Designing a minibinder against DNA polymerase III subunit chi

The starting design is a helical minibinder of 74 residues that rests its first three helices against DNA polymerase III subunit chi from Halioxenophilus. All structures and binding effects described here come from a prediction model, not from laboratory measurement.

Target sequence: MTQVDFYVLSAASIEARLGFAARLGEKILNGRHQLVIATPNADLGQQLSEQLWHLRPDAFIAHSLVDETSQQNDPVLVCQTTPPAHCHDVLINLTDTLLEHCFSRFNRVVEIVVQEPSILAQTREAYQFYKARSYPIRTHRLDV

Starting binder sequence: MSLREKVENALEKLSEEERKIFLQFLFDLAKSLQKKYKAKGYSADEIKEIWRKEVEDIIESGEVKKVIEERLKQ

Predicted starting complex, target first:
């Protein structure tokens, strides 16, 4: 059954959300997991890619921007729609939806909350959705 | 000493302008190596190790300033 993790940040910006996703992504890869990050649009996907490339001077986070039909096997895949069908490990959801048709394929789904009103509203709805369906939820509150 | 520490030490010896140039070089090198070696069928782990060794070699051979000077000519 999919494990759901909520990371609640004190930061309020979309840029902080992307930066945290990139840092969490490195930690996930150090655990030898495959990661998909879903963004709401291609522009935010490119901004995330820049955050991954520029994470630290000594970091190297191999990734590709992909669509549903991609056969890429990079350790991080960045998409805007349904993730590629072969991906089943970790999903970071940065979209404005619950990805209802695909999130349950993943071992772990991550939601990242910043103190931006539209994201707060969306991630609150996501929390209620997962809780109503008895998915296991862990909540991490961070002062970042 | 870790690569992180080696890079931080190298950057500390540079002016703010030189740091920006060297940081951009490191990031461009990572993108370039991924593109090159992914096309040759290397795994992400193999490419990361190639990148780490190239960065370490540049620092340890004292070529950081040479790299910066070459990029300033462009």
């Amino acid at each position: 059954m999919t494990q759901v993790d909520f990371y609640v940040l004190s930061a309020a910006s979309i840029e902080a959300r992307l930066g945290f996703a990139a840092r969490l992504g490195e930690k996930i890869l150090n655990g030898r997991h495959q990661l998909v990050i879903a963004t709401p649009n291609a522009d935010l996907g490119q901004q995330l890619s820049e955050q991954l490339w520029h994470l630290r001077p000594d970091a190297f986070i191999a990734h590709s921007l992909v669509d549903e039909t991609s056969q890429q096997n990079d350790p991080v895949l960045v998409c805007q729609t349904t993730p590629p069908a072969h991906c089943h490990d970790v999903l970071i959801n940065l979209t404005d939806t619950l990805l209802e048709h695909c999130f349950s394929r993943f071992n772990r789904v991550v939601e990242i909350v910043v103190q931006e009103p539209s994201i707060l509203a969306q991630t609150r709805e996501a929390y209620q959705f997962y809780k109503a369906r008895s998915y296991p939820i862990r909540t991490h509150r961070l002062d970042v | 000493m870790s690569l992180r520490e080696k890079v931080e030490n190298a950057l500390e010896k540079l002016s703010e302008e030189e740091r920006k140039i060297f940081l951009q070089f490191l990031f461009d090198l990572a993108k370039s190596l991924q593109k090159k070696y992914k096309a040759k069928g290397y795994s992400a782990d193999e490419i990361k190790e190639i990148w780490r060794k190239e960065v370490e070699d540049i620092i340890e051979s004292g070529e950081v300033k040479k790299v910066i000077e070459e990029r300033l000519k462009q």

Binder helix 1 meets the target loop at P57 and D58. Helix 2 runs from target P57 past W53 toward D74, and helix 3 covers target F60. Binder K31, K38 and D45 form salt bridges with target E50, D74 and R32, respectively. Each mutant is made from and compared with the working design, meaning the best so far, and its swaps are carried forward only where stated.

Problem: What happens with the binder swaps W51F, E60D and E63L?

Solution: The mutant is far less likely to bind, by the model, and has no reliable placement. W51 in helix 3 lies against target D58 and F60, while neither glutamate has a steady partner. The smaller ring may cost packing, but no swap is tested separately.

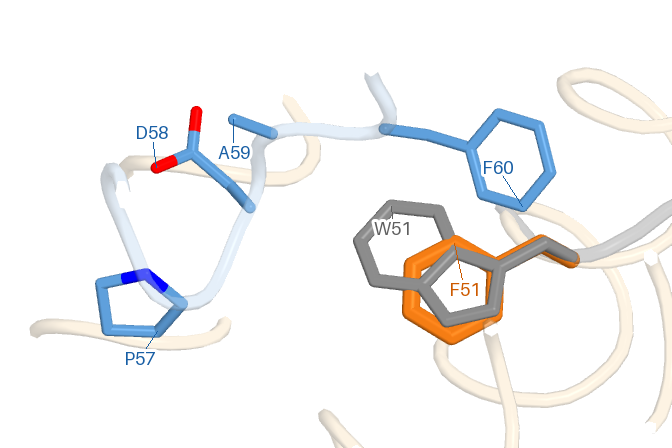
W51F overlaid on the earlier pose, with the old side chain gray, the new one orange and target P57, D58, A59 and F60 blue. Throughout, dashed lines are the polar contacts of just the one model drawn; some don't hold up in repeat predictions, and the text doesn't count them.

Problem: How does A44V, in binder helix 3, fare?

Solution: It is predicted to diminish binding. Alanine touches target P75, and valine reaches A62 as well. An added contact need not be a gain, and this spot may simply suit a small side chain.

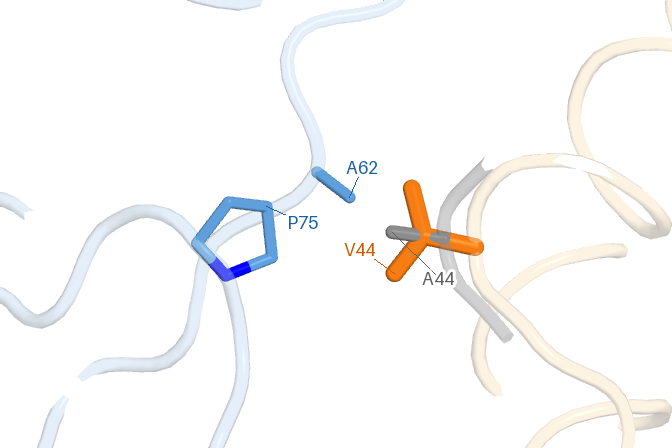
A44V beside target A62 and P75.

Problem: What does K48L do in binder helix 3?

Solution: Predicted binding diminishes sharply. The lysine rests on target F60, whereas the leucine mutant cannot be placed with confidence. Lysine's reach or charged tip may matter, though that contact alone does not explain the loss.

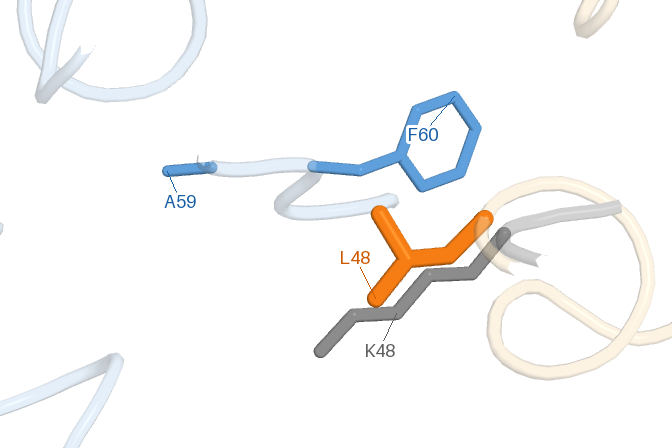
K48L overlaid on the earlier pose, near target A59 and F60.

Problem: What follows from K38Y in binder helix 2?

Solution: By the model, binding becomes much less likely. K38 hydrogen bonds to target S64 and Q72 and pairs with the negative D74. Tyrosine cannot form that salt bridge, which may be why no dependable pose emerges.

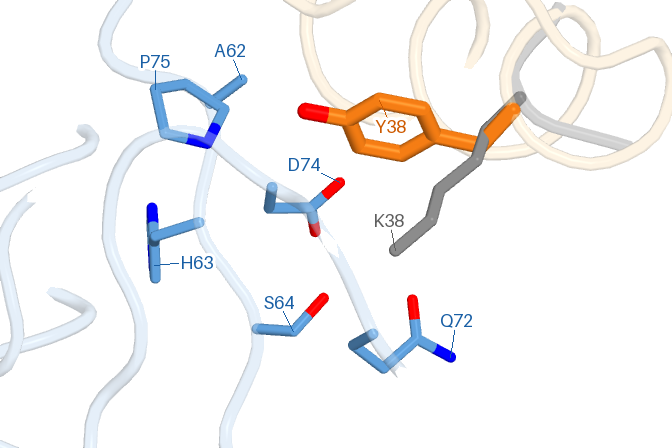
K38Y overlaid on the earlier pose, near target S64, Q72 and D74.

Problem: What if K31R accompanies K48L?

Solution: The pair is predicted to diminish binding greatly, leaving the pose uncertain. Binder K31 pairs with target E50 and leans on W53, while binder K48 meets target F60. K48L does similar harm alone, so arginine offers no evident rescue and its own effect is unknown.

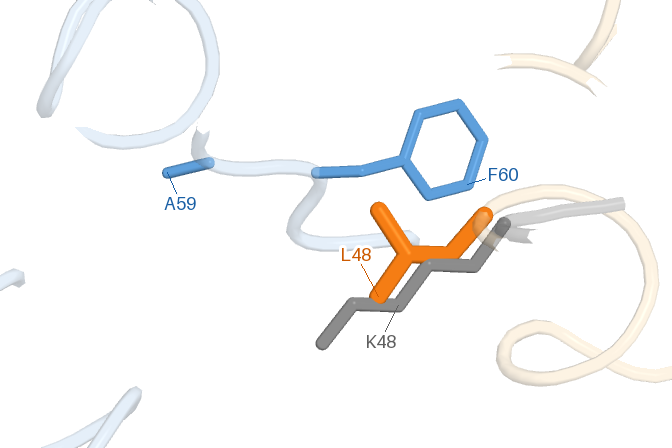
K48L from this pair, overlaid on the earlier pose by target A59 and F60.

Problem: How do A30F and K31R fare together in helix 2?

Solution: The model makes this mutant far less likely to bind and cannot settle its position. Binder A30 sits against target W53 and F60, where a rigid ring might crowd them. Arginine could also disturb the bridge to target E50, so the cause stays open.

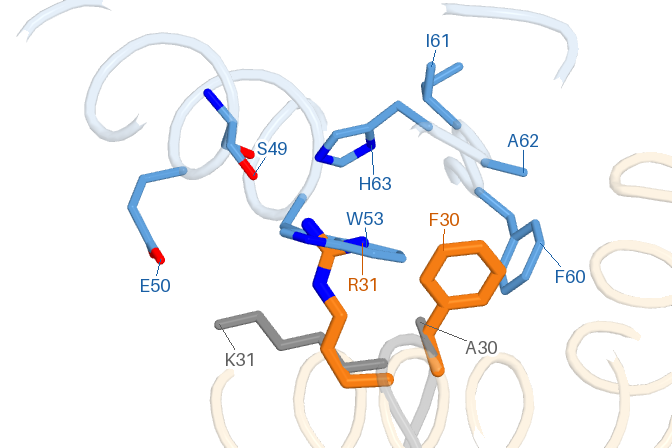
A30F and K31R overlaid on the earlier pose, near target E50, W53 and F60.

Problem: What comes of R4K in helix 1 with F27Y in helix 2?

Solution: They are predicted to boost binding greatly, and both enter the working design. K4 keeps the contact with target D58 without arginine's close approach to the positive target R56. Y27 lies against target H54, R56 and P57, as phenylalanine does. Reduced charge repulsion is a plausible reason, but neither swap is isolated.

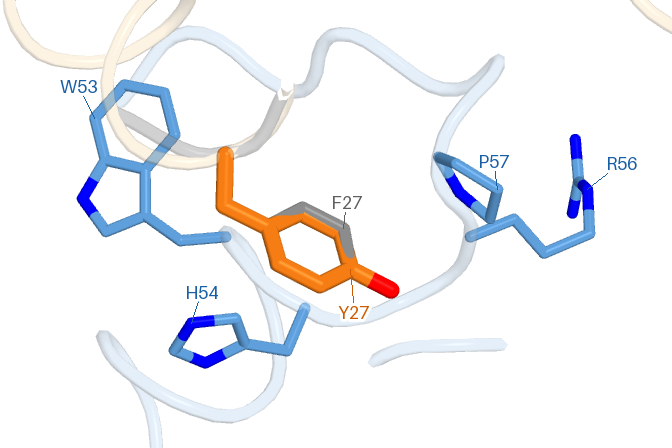
F27Y among target W53, H54, R56 and P57.

Problem: What is the effect of L11F, L26E and Q34R?

Solution: Binding is far less likely, by the model, with no trustworthy pose. Binder L11 and L26 only graze target P57, while binder Q34 fits against target W53 and A62 and hydrogen bonds to the H63 backbone. New charges near these largely nonpolar spots may be unwelcome.

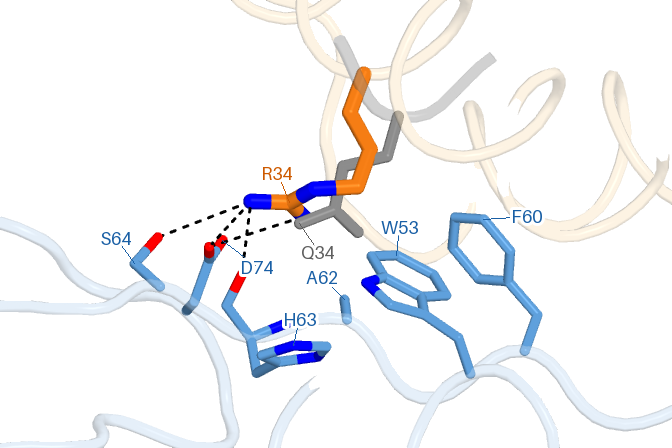
Q34R near target W53, F60, A62 and H63.

Problem: Where do Q34M and W51F leave the design?

Solution: Predicted binding is about unchanged. M34 still touches target W53 and A62 but lacks the bond to H63. F51 keeps target F60 while giving up D58 and A59. Elsewhere, binder L26 settles on target P57, binder K4 nears the like-charged target R56, and binder K38 loses its bond to target S64. Neither glutamine nor tryptophan appears essential here.

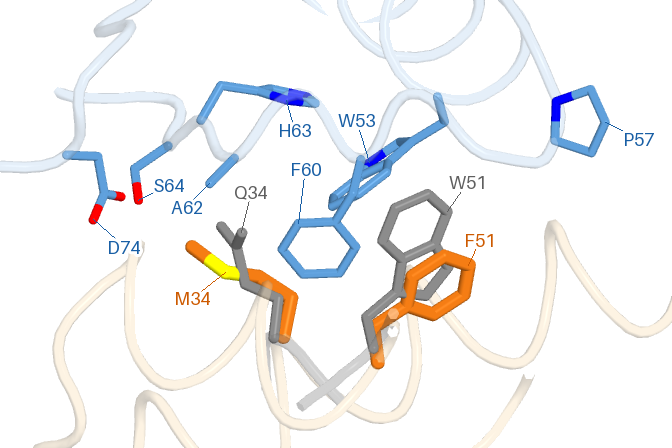
Q34M and W51F with target W53, P57, F60 and A62.

Problem: What happens when Y27W is paired with A44Q?

Solution: Modelled binding diminishes steeply. Binder W27 holds target H54 but loses R56 and P57, and binder V7 also leaves that proline, although L11 gains it. Q44 adds target A62 to P75, while binder Q34 loses A62. Either bulkier residue might be shifting the binder.

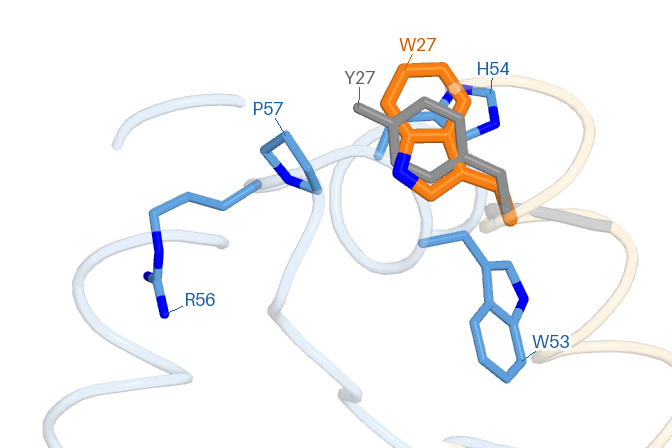
Y27W beside target W53, H54, R56 and P57.

Problem: What does A30K do in helix 2?

Solution: The mutant is far more likely to bind, by the model, and becomes the working design. K30 keeps alanine's contacts with target W53 and F60 and adds hydrogen bonds to the backbone of target W53, R56 and A59. Its flexible stem probably slips past the rings to bring its amino group to the loop's carbonyl oxygens. This apparently outweighs binder Y27 losing target R56 and binder Q34 losing target A62.

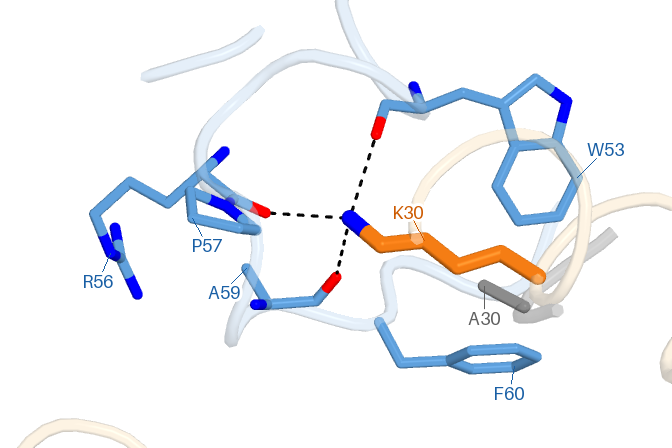
A30K with target W53, R56, P57, A59 and F60.

Problem: How do the binder swaps E54I and E60D fare?

Solution: The model finds binding about as likely as before. Neither helix 3 position has a lasting target contact before or after, which fits the result.

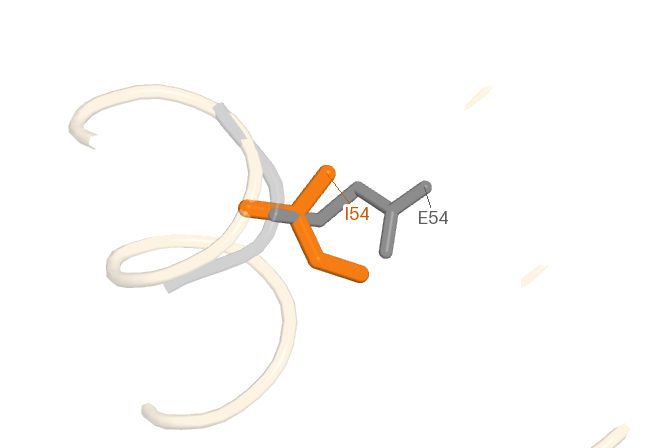
E54I, with no target residue near enough to draw.

Problem: What follows from K30W?

Solution: It is predicted to diminish binding severely, and no convincing pose remains. Tryptophan cannot reproduce lysine's bonds to the backbone of target W53, R56 and A59. Its bulk may also crowd target W53 and F60, consistent with the earlier mutant containing A30F.

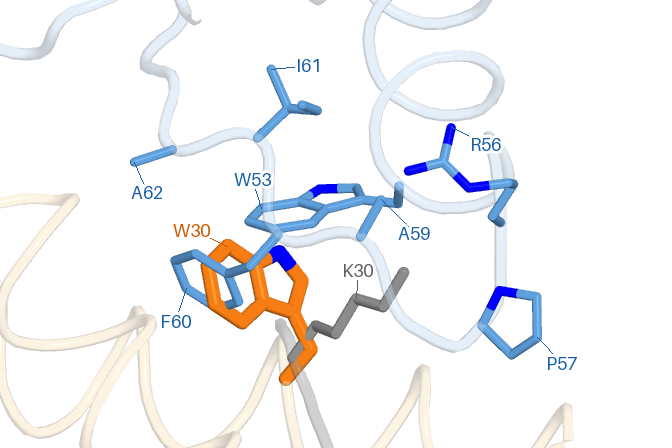
K30W overlaid on the earlier pose, near target W53, R56, A59 and F60.

Problem: What if K38L and A44L are made together?

Solution: This mutant is much less likely to bind, by the model. L38 gives up the bonds to target S64 and Q72 and the bridge to D74, while L44 stays on target P75. Losing those polar links is a likely cause, echoing K38Y, though bulk at 44 may contribute.

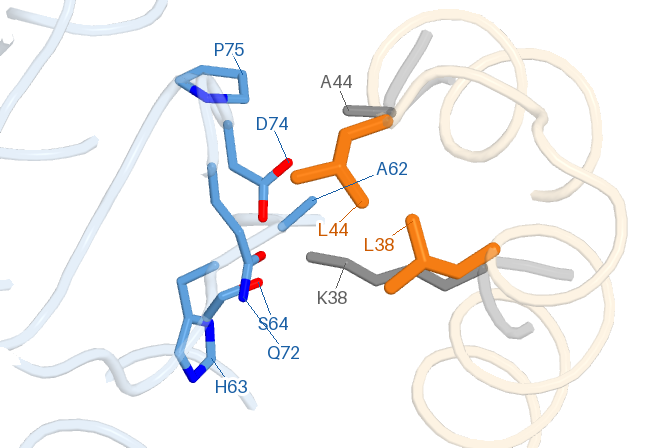
K38L and A44L near target S64, Q72, D74 and P75.

Problem: How does L11F in helix 1 behave alone?

Solution: Predicted binding holds roughly level. Leucine only brushes target P57, and phenylalanine has no steady partner, suggesting a peripheral position. Binder Y27 meanwhile trades its contact with target P57 for a hydrogen bond to the H54 backbone.

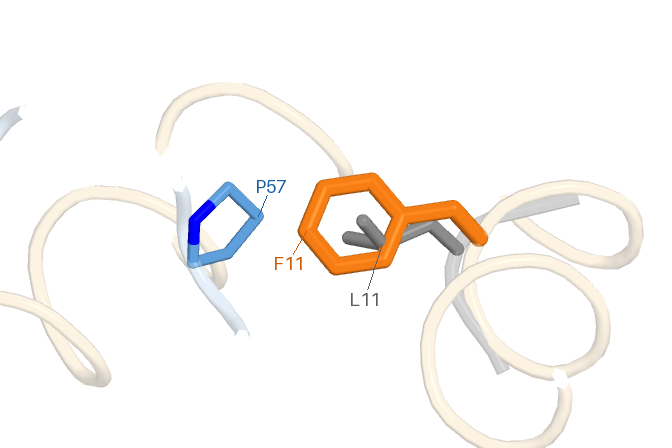
L11F with target P57.

Problem: What comes of V7I, Q34F and W51Y?

Solution: Together they are predicted to boost binding, and all three join the working design. I7 reaches target D58 as well as P57. F34 gives up glutamine's backbone bond but spreads across target W53, F60, A62 and H63, a patch that should suit an aromatic ring. Y51 keeps target F60 and exchanges contact with D58 and A59 for a hydrogen bond to the P57 backbone. The credit belongs to the set.

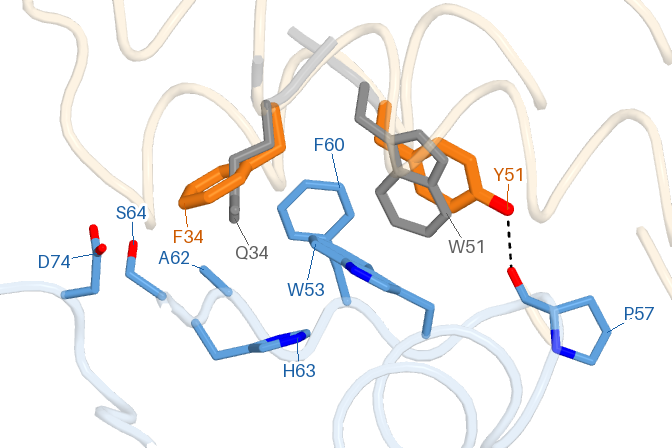
Q34F and W51Y among target W53, P57, F60, A62 and H63.

Problem: What is the effect of Q24S, I47Y and K48I?

Solution: Binding is less likely, by the model. S24 loses a faint touch on target H54, Y47 adds target A62 to F60, and I48 stays on F60. These contacts do not explain the decline, though K48L also suggests that lysine is preferred at 48.

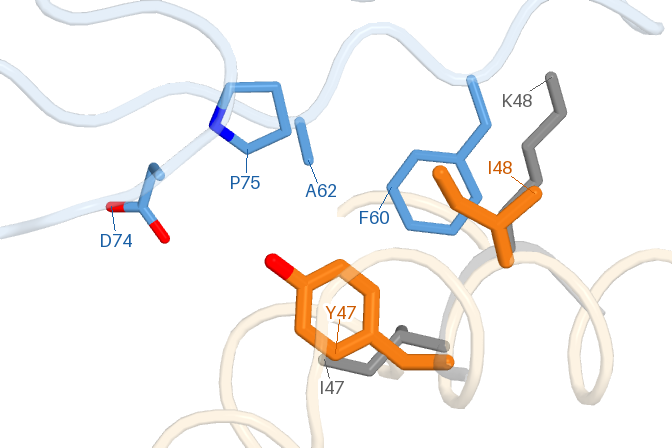
I47Y and K48I near target F60, A62, D74 and P75.

Problem: What happens with L3R, F34V and A44P?

Solution: The swaps are predicted to diminish binding greatly. R3 loses leucine's contact with target D58, and the smaller V34 keeps target W53 and F60 but not A62 or H63. P44 touches target A62 as well as P75. Thinner packing may be responsible, but the effects cannot be separated.

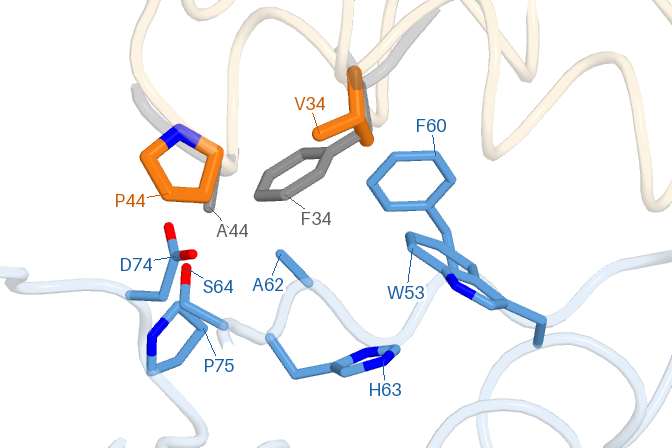
F34V and A44P with target W53, F60, A62, H63 and P75.

The best design overall carries R4K, V7I, F27Y, A30K, Q34F and W51Y. By the model, it is far more likely to bind than the starting design, and its interface is predicted with confidence.

Final binder sequence: MSLKEKIENALEKLSEEERKIFLQFLYDLKKSLFKKYKAKGYSADEIKEIYRKEVEDIIESGEVKKVIEERLKQ

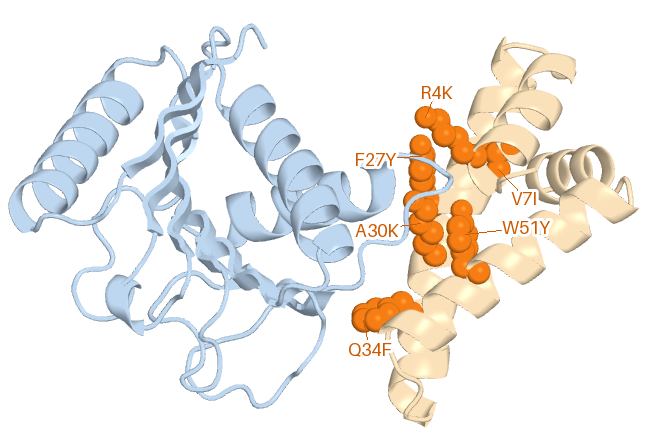
The whole final complex, with the target pale blue, the binder pale orange and side chains that differ from the start as orange spheres.

The predictions favor a binder that covers target W53, P57 and F60 while hydrogen bonding to the backbone around them. Single swaps give the clearest support to three binder lysines: K30 for that backbone, K38 for target Q72 and D74, and K48 against target F60. They also favor a small alanine at 44, beside target P75.

With support only from combined swaps, the predictions favor binder F34 on the patch around target W53, Y27 and Y51 by target P57, and K4 and I7 by target D58. Binder K31 and D45 retain their salt bridges, and L23 and I47 their nonpolar contacts, though none is tested alone. The model's results argue against large rings at binder position 30, uncharged replacements at 38 or 48, and extra bulk at 44, and they show little to gain from the swaps tried at 11, 54 and 60.